# Edits to a nanobody against a bacterial Se/S carrier-like protein

The target is a bacterial putative Se/S carrier protein-like domain-containing protein: MSSHSAVLFFSNNYAIWTNKLLQKHQLDCRIIPVPRHLSSDCGYCVRIDTALRDQVVSLIESKQIEYDRVATLS

The starting nanobody, numbered sequentially rather than by an antibody scheme: EVQLLESGGGEVQPGGSLRLSCAASGFLISETRSHWYRQAPGKQREWVSTIDITGVARYAESVKGRFTISRDNAKNTLYLQMSSLRAEDTAVYYCARRSHKKPFGFVWGQGTLVTVKP

In silico complex, binder last:
């Protein structure tokens, strides 16, 4: 059973950029509204399969994209 | 809500070691980058080290090879192991994370003082 994680950002522009970057690298993702149980500085985040978390974070770090946190969804 | 509490500071001889701790509450340190900063008397606060959520650590050049950042996710605690301490390491040490409520701000602890005796 797969779980999903949300990559939270400080602005929607970072969410949009990251979504495009991940799709270019064939990493399954989508932009979603931030779930209501999570506190965020902006209204959108990037949903990923939790199994991809370390790959996604390593890529984001290598591109120096500012992110807030990665929270596991159920 | 979000709180950070540093401990482990004290006086030490040059060449000595200390381990600083930062207990986090109101968030999970496993989910975000964590930082150490320090501020010497009369100086601006300066970056010391960062650990990302995958465990990759980065260090300021002045501490590289002497300091090790780590975390214990089960205890929700960040650490800084300091070795080969020098007088210029004397400072108040702060742990920090980026603020949820301020895009360019940080949440800081109250700090813990490290004094390296001359």
């Amino acid at each position: 059973m797969s779980s999903h994680s949300a990559v939270l950002f400080f602005s929607n522009n970072y969410a949009i950029w990251t979504n495009k970057l991940l799709q270019k690298h064939q990493l399954d993702c989508r932009i979603i509204p931030v779930p209501r149980h999570l506190s965020s500085d902006c209204g959108y985040c990037v949903r990923i399969d939790t199994a991809l978390r370390d790959q996604v974070v390593s890529l984001i770090e290598s591109k120096q994209i500012e992110y807030d946190r990665v929270a596991t969804l159920s | 809500e979000v709180q950070l509490l540093e401990s482990g500071g004290g006086e030490v001889q040059p060449g000595g070691s200390l381990r600083l701790s930062c207990a986090a509450s109101g968030f999970l340190i496993s989910e975000t980058r964590s930082h150490w900063y320090r501020q010497a008397p009369g100086k601006q606060r300066e970056w010391v080290s960062t650990i990302d959520i995958t465990g990759v650590a980065r260090y300021a050049e002045s501490v590289k090879g002497r300091f090790t950042i780590s975390r214990d996710n089960a205890k929700n605690t960040l650490y800084l192991q300091m070795s080969s301490l020098r007088a210029e390491d004397t400072a108040v040490y702060y742990c920090a994370r980026r603020s949820h409520k301020k895009p360019f701000g940080f949440v800081w602890g109250q700090g813990t003082l490290v004094t390296v005796k001359p």

All structures and outcomes described here are computed predictions, untested by experiment.

Trial 1. Changing the binder's Pro103 to Glu, in CDR3, leaves the ranking about the same. Proline only grazes the target's Phe10, and glutamate only grazes Phe10 and Tyr14, so there seems little to gain or lose. The starting design remains the best design so far.

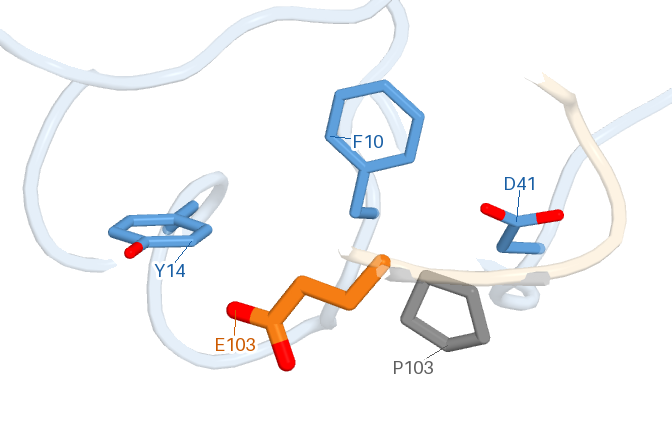
Pro103 to Glu, with the old side chain gray, the new one orange, and target residues Phe10, Tyr14 and Asp41 blue. Only one of the repeated predictions is pictured each time, with dashes for its possible hydrogen bonds; the text follows the consensus of the predictions, so the two can differ.

Trial 2. With Asp52 to Lys and Ile53 to Asp, both in CDR2, the design ranks far worse. Originally Asp52 lies against the target's like-charged Glu61, while Ile53 rests on its Arg53, Val57 and Val70. The variant cannot be placed reliably. Putting a carboxylate against those valines is a plausible cause, but the edits are not separated here.

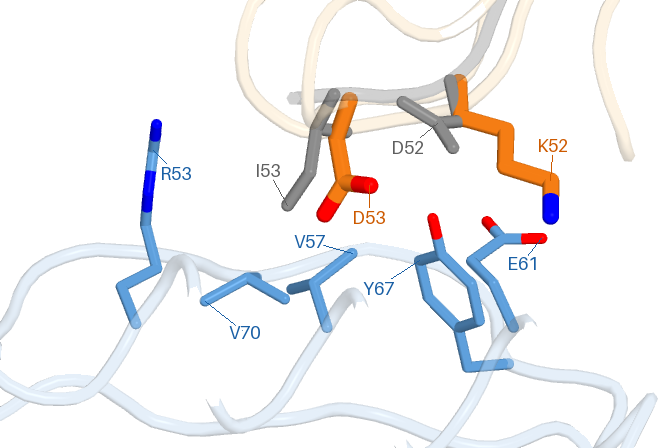
Asp52 to Lys and Ile53 to Asp, laid onto the earlier pose beside target Arg53, Val57, Glu61 and Val70.

Trial 3. Pairing Asp52 to Lys with Arg98 to Lys, in CDR3, has a negative predicted effect. Arg98 lies against the target's Phe10 and forms a salt bridge with its Glu66; the variant's position is again uncertain. Lysine keeps the charge but lacks arginine's flat guanidinium group, which suits aromatic rings. Either edit could be responsible, and neither is kept.

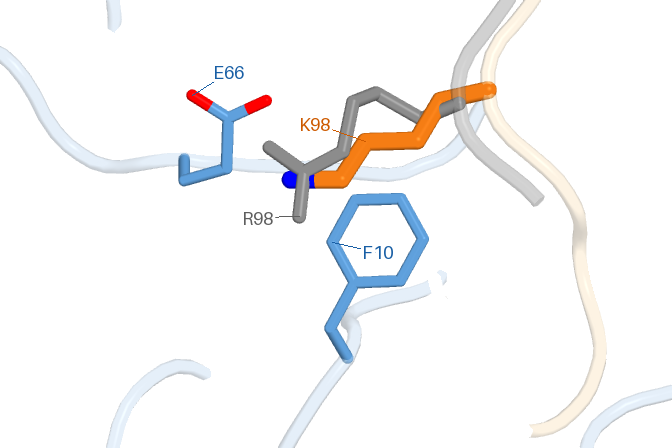
Arg98 to Lys, with target Phe10 and Glu66.

Trial 4. The CDR3 edits Lys102 to His and Pro103 to His make no appreciable difference and are dropped. The old residues merely brush the target's Asp41 and Phe10, respectively, and neither histidine makes a lasting contact.

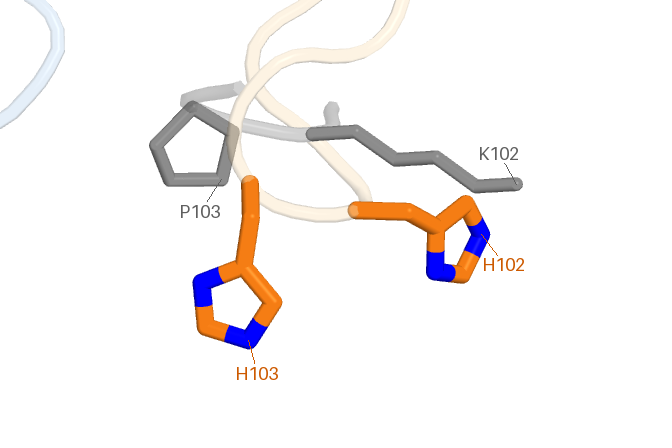
Lys102 to His and Pro103 to His, with the old binder laid onto the new pose.

Trial 5. Arg58 to Tyr, in CDR2, ranks about level and is not kept. A salt bridge with the target's Glu61 dwindles to a glancing contact, and binder Glu31 loses its bridge to target Arg69. In possible compensation, binder Lys102 gains packing and a backbone hydrogen bond with target Asp41, and binder Phe104 settles against target Phe10.

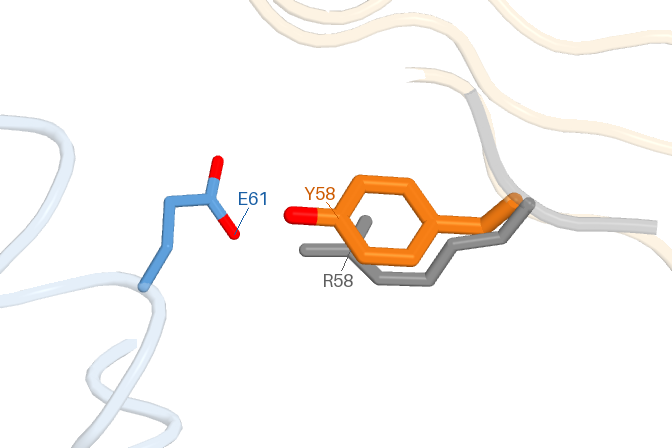
Arg58 to Tyr, with target Glu61.

Trial 6. For Arg58 to Lys, the predicted effect is neutral. Despite its positive charge, lysine does not maintain the salt bridge with the target's Glu61. Arg58 stays, although both replacements suggest that its bridge is dispensable.

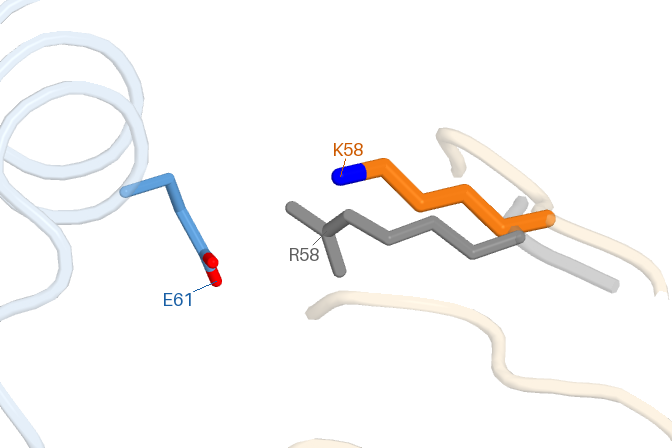
Arg58 to Lys, with target Glu61.

Trial 7. With Thr32 to Val and Arg33 to Lys, in CDR1, the variant ranks better and becomes the best design so far. Valine still rests on the target's Arg69 but, having no hydroxyl, gives up the hydrogen bond to its Asp68 backbone. Arg33 forms salt bridges with target Glu61 and Glu66; lysine keeps only the former, packs against that glutamate and stays against target Tyr67. These contacts do not clearly explain the gain, and neither edit can be credited alone.

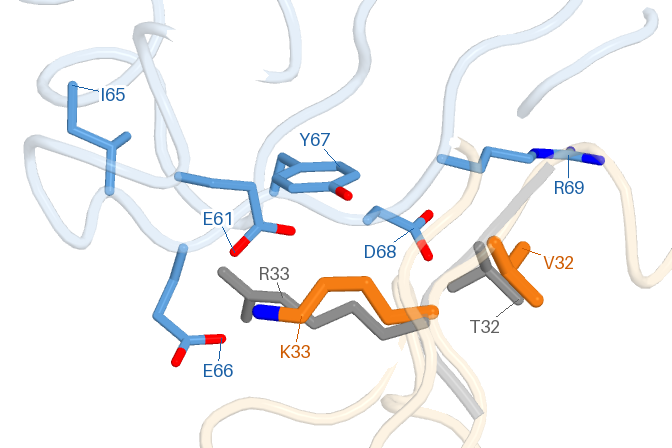
Thr32 to Val and Arg33 to Lys, with target Glu61, Glu66, Tyr67, Asp68 and Arg69.

Trial 8. Ser99 to Asp, in CDR3, leaves the ranking essentially unchanged and is set aside. A faint contact with the target's Phe10 disappears. Binder Glu31 also loses its salt bridge to target Arg69, and binder His100 its hydrogen bond to target Asp68, apparently at little cost.

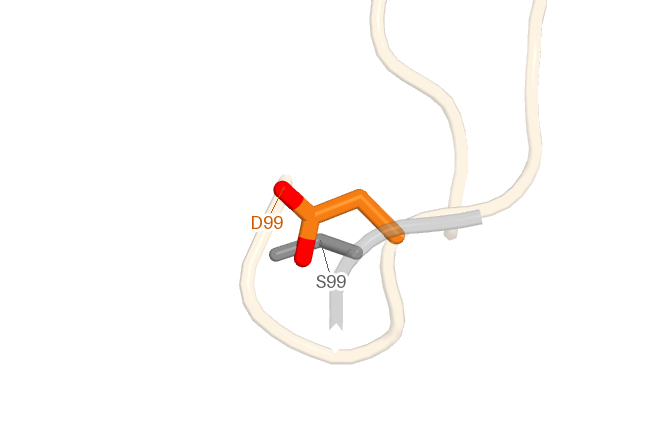
Ser99 to Asp in close-up.

Trial 9. His100 to Ser, in CDR3, has a strongly positive predicted effect and is carried forward. Histidine lies against the target's Asp68 and hydrogen bonds to both that residue and the Phe9 backbone. Serine retains a bond to Asp68 and makes a backbone-to-backbone hydrogen bond with target Asp41. Next door, binder Lys101 gains a salt bridge and packing with Asp41, plus a hydrogen bond to target Ser39. The smaller side chain probably lets CDR3 seat closely against this target loop, outweighing the loss of binder Glu31's bridge to target Arg69.

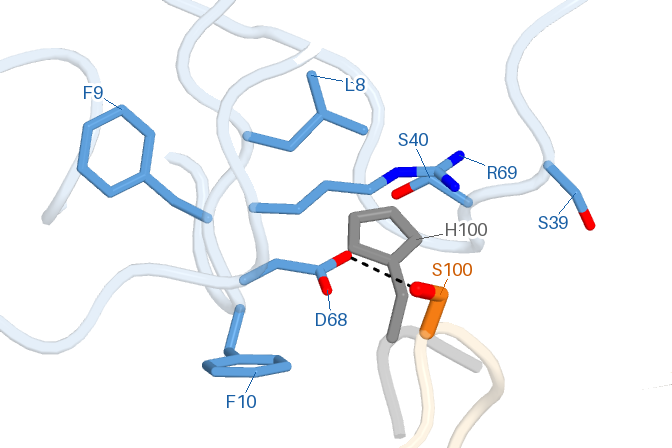
His100 to Ser, with target Phe9, Phe10, Ser39, Ser40 and Asp68.

Trial 10. Phe104 to Trp, in CDR3, ranks worse than the best design so far. Phenylalanine fits against the target's Phe10 and Asp41, whereas tryptophan keeps only Phe10, and binder Lys101 loses its salt bridge with Asp41. The larger ring may disturb the seating of the loop.

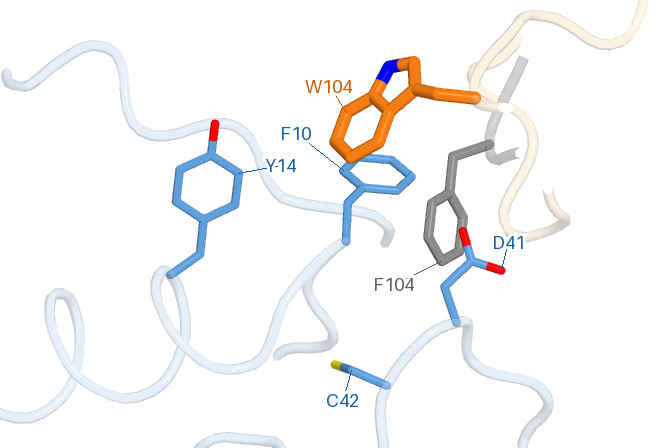
Phe104 to Trp, with target Phe10, Tyr14, Asp41 and Cys42.

Trial 11. The predicted effect of Lys33 to Leu together with Phe104 to Thr is negative. Leucine still meets the target's Tyr67 but has no charge to pair with its Glu61, and the small threonine makes no sustained contact. Binder Ser100 loses its bond to target Asp68 and binder Lys101 its hold on target Asp41, though binder Glu31 regains its salt bridge. The cost may come from either site or both.

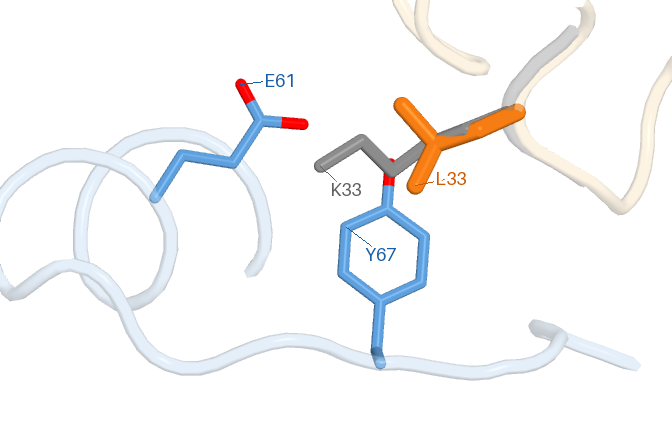
Lys33 to Leu, with target Glu61 and Tyr67.

Trial 12. Arg98 to Glu ranks far worse. Where arginine engages the target's Phe10 and Glu66, the variant yields no trustworthy arrangement. Reversing the charge presumably turns attraction to Glu66 into repulsion and sacrifices the packing on the ring.

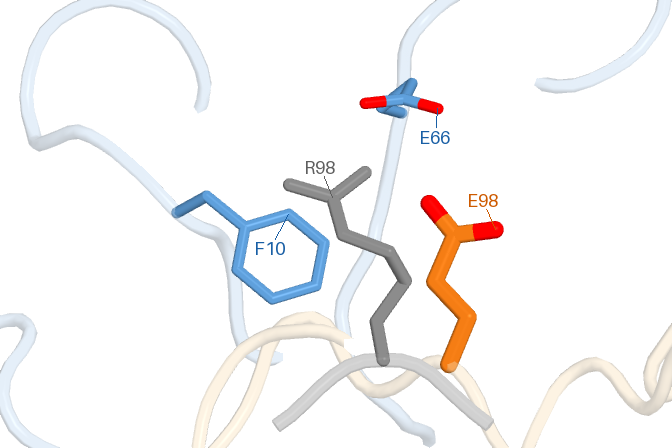
Arg98 to Glu, laid onto the earlier pose beside target Phe10 and Glu66.

Trial 13. Combining Lys33 to Val with Thr54 to Asn, in CDR2, gives a design that ranks worse. Asparagine preserves threonine's packing on the target's Asp54 and Val57 and adds hydrogen bonds to its Ser58 and Asp54 backbone. Binder Ile53 gains contact with target Tyr67. However, Val33 keeps Tyr67 without the salt bridge to target Glu61, and binder Val32 leaves target Arg69. As in trial 11, the lost charge at position 33 is a suspect, though never tested alone.

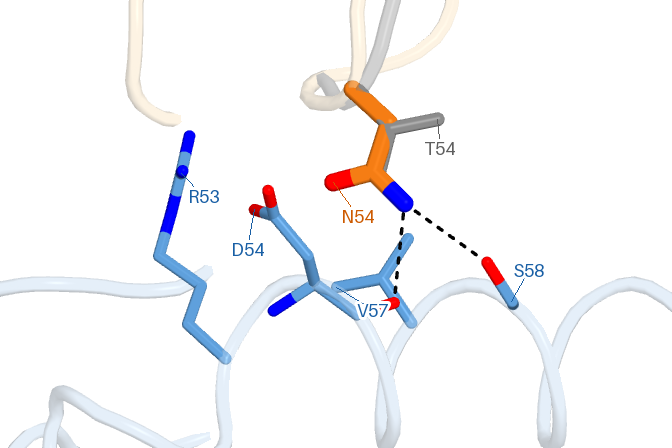
Thr54 to Asn, with target Arg53, Asp54, Val57 and Ser58.

Trial 14. Lys102 to Glu has a negative predicted effect. In the best design so far, Lys102 lies against the target's Asp41 and makes a backbone hydrogen bond to it. Glutamate keeps the bond but loses the packing, probably because the carboxylates repel. A new salt bridge from binder Lys33 to target Glu66 does not appear to compensate.

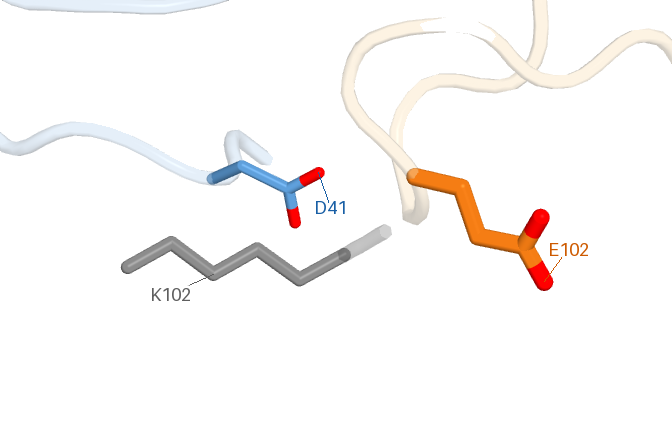
Lys102 to Glu, with target Asp41.

Trial 15. With Ser100 to His and Lys102 to Asn, the design ranks far worse. Histidine bonds to the target's Phe9 backbone and leans on its Phe10, abandoning serine's bonds to Asp41 and Asp68. Asn102 makes no stable contact, and binder Lys101 loses its bond to target Ser39 and its packing on Asp41. This largely mirrors trial 9, although the asparagine may add to the cost.

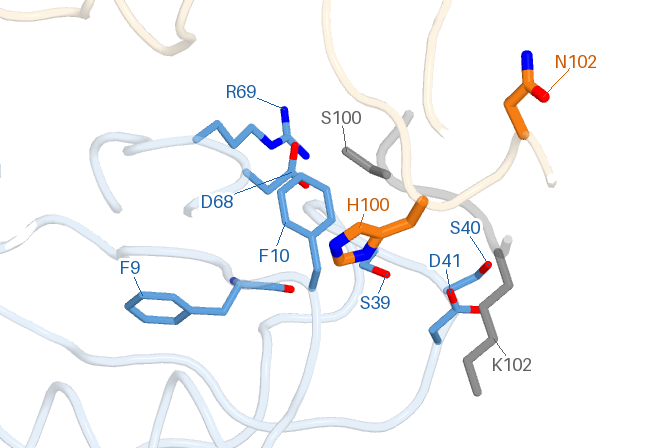
Ser100 to His and Lys102 to Asn, with target Phe9, Phe10, Ser39, Asp41 and Asp68.

Trial 16. For Ser100 to Tyr with Lys101 to Ser, the predicted effect is strongly negative. Tyrosine trades serine's hydrogen bonds for packing on the target's Leu8, Phe10 and Asp68. Ser101 lacks lysine's salt bridge to target Asp41 and only skims target Ser39 and Arg69. Binder Lys102 loses its backbone bond and Phe104 its packing. Added bulk, lost charge or both seem to unseat CDR3.

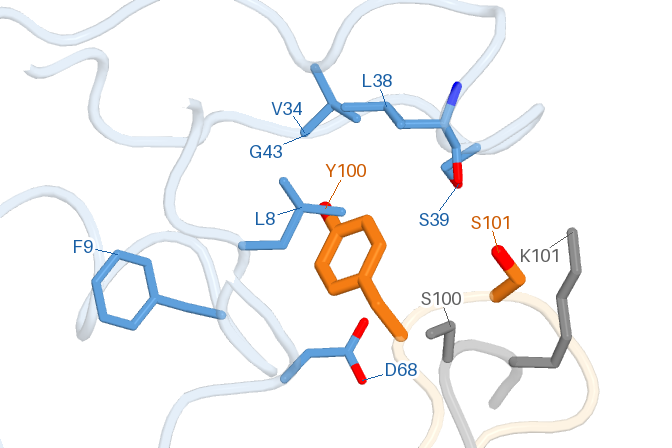
Ser100 to Tyr and Lys101 to Ser, with target Leu8, Phe9, Ser39 and Asp68.

The best design overall comes from trial 9, carries Thr32 to Val, Arg33 to Lys and His100 to Ser, and ranks far better than the start, with a confidently predicted interface: EVQLLESGGGEVQPGGSLRLSCAASGFLISEVKSHWYRQAPGKQREWVSTIDITGVARYAESVKGRFTISRDNAKNTLYLQMSSLRAEDTAVYYCARRSSKKPFGFVWGQGTLVTVKP

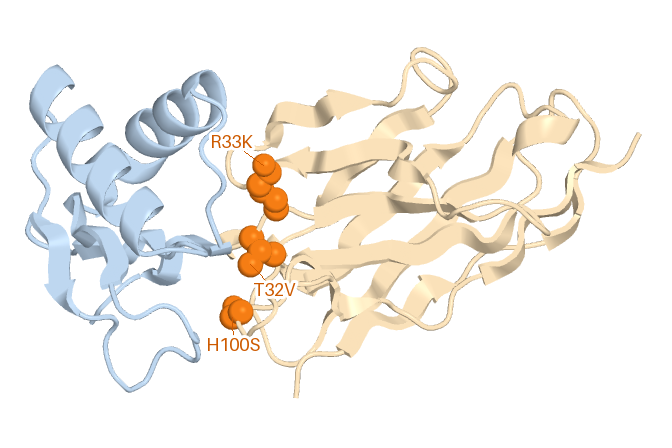
The final complex, with the target pale blue, the binder pale orange and side chains that differ from the start as orange spheres.

Against this target, the predictions favor a CDR3 seated on the target's Ser39 and Asp41. That calls for a small polar residue at binder position 100, lysines at 101 and 102 beside the aspartate, and phenylalanine rather than tryptophan at 104. Binder Arg98 spans target Phe10 and Glu66, while the unedited Arg97 pairs with target Asp68.

In CDR1, the predictions favor Val32 with Lys33, whose charge faces target Glu61, while the backbone of binder Glu31 bonds to target Val70. In CDR2, a hydrophobic residue at 53 appears to suit target Val57 and Val70. Binder positions 58, 99 and 103 tolerate the edits tried. The predictions argue against acidic residues at 98 and 102 and bulk at 100. Less certainly, because the evidence comes from paired edits, they also disfavor an uncharged residue at 33, lysine at 52 and aspartate at 53.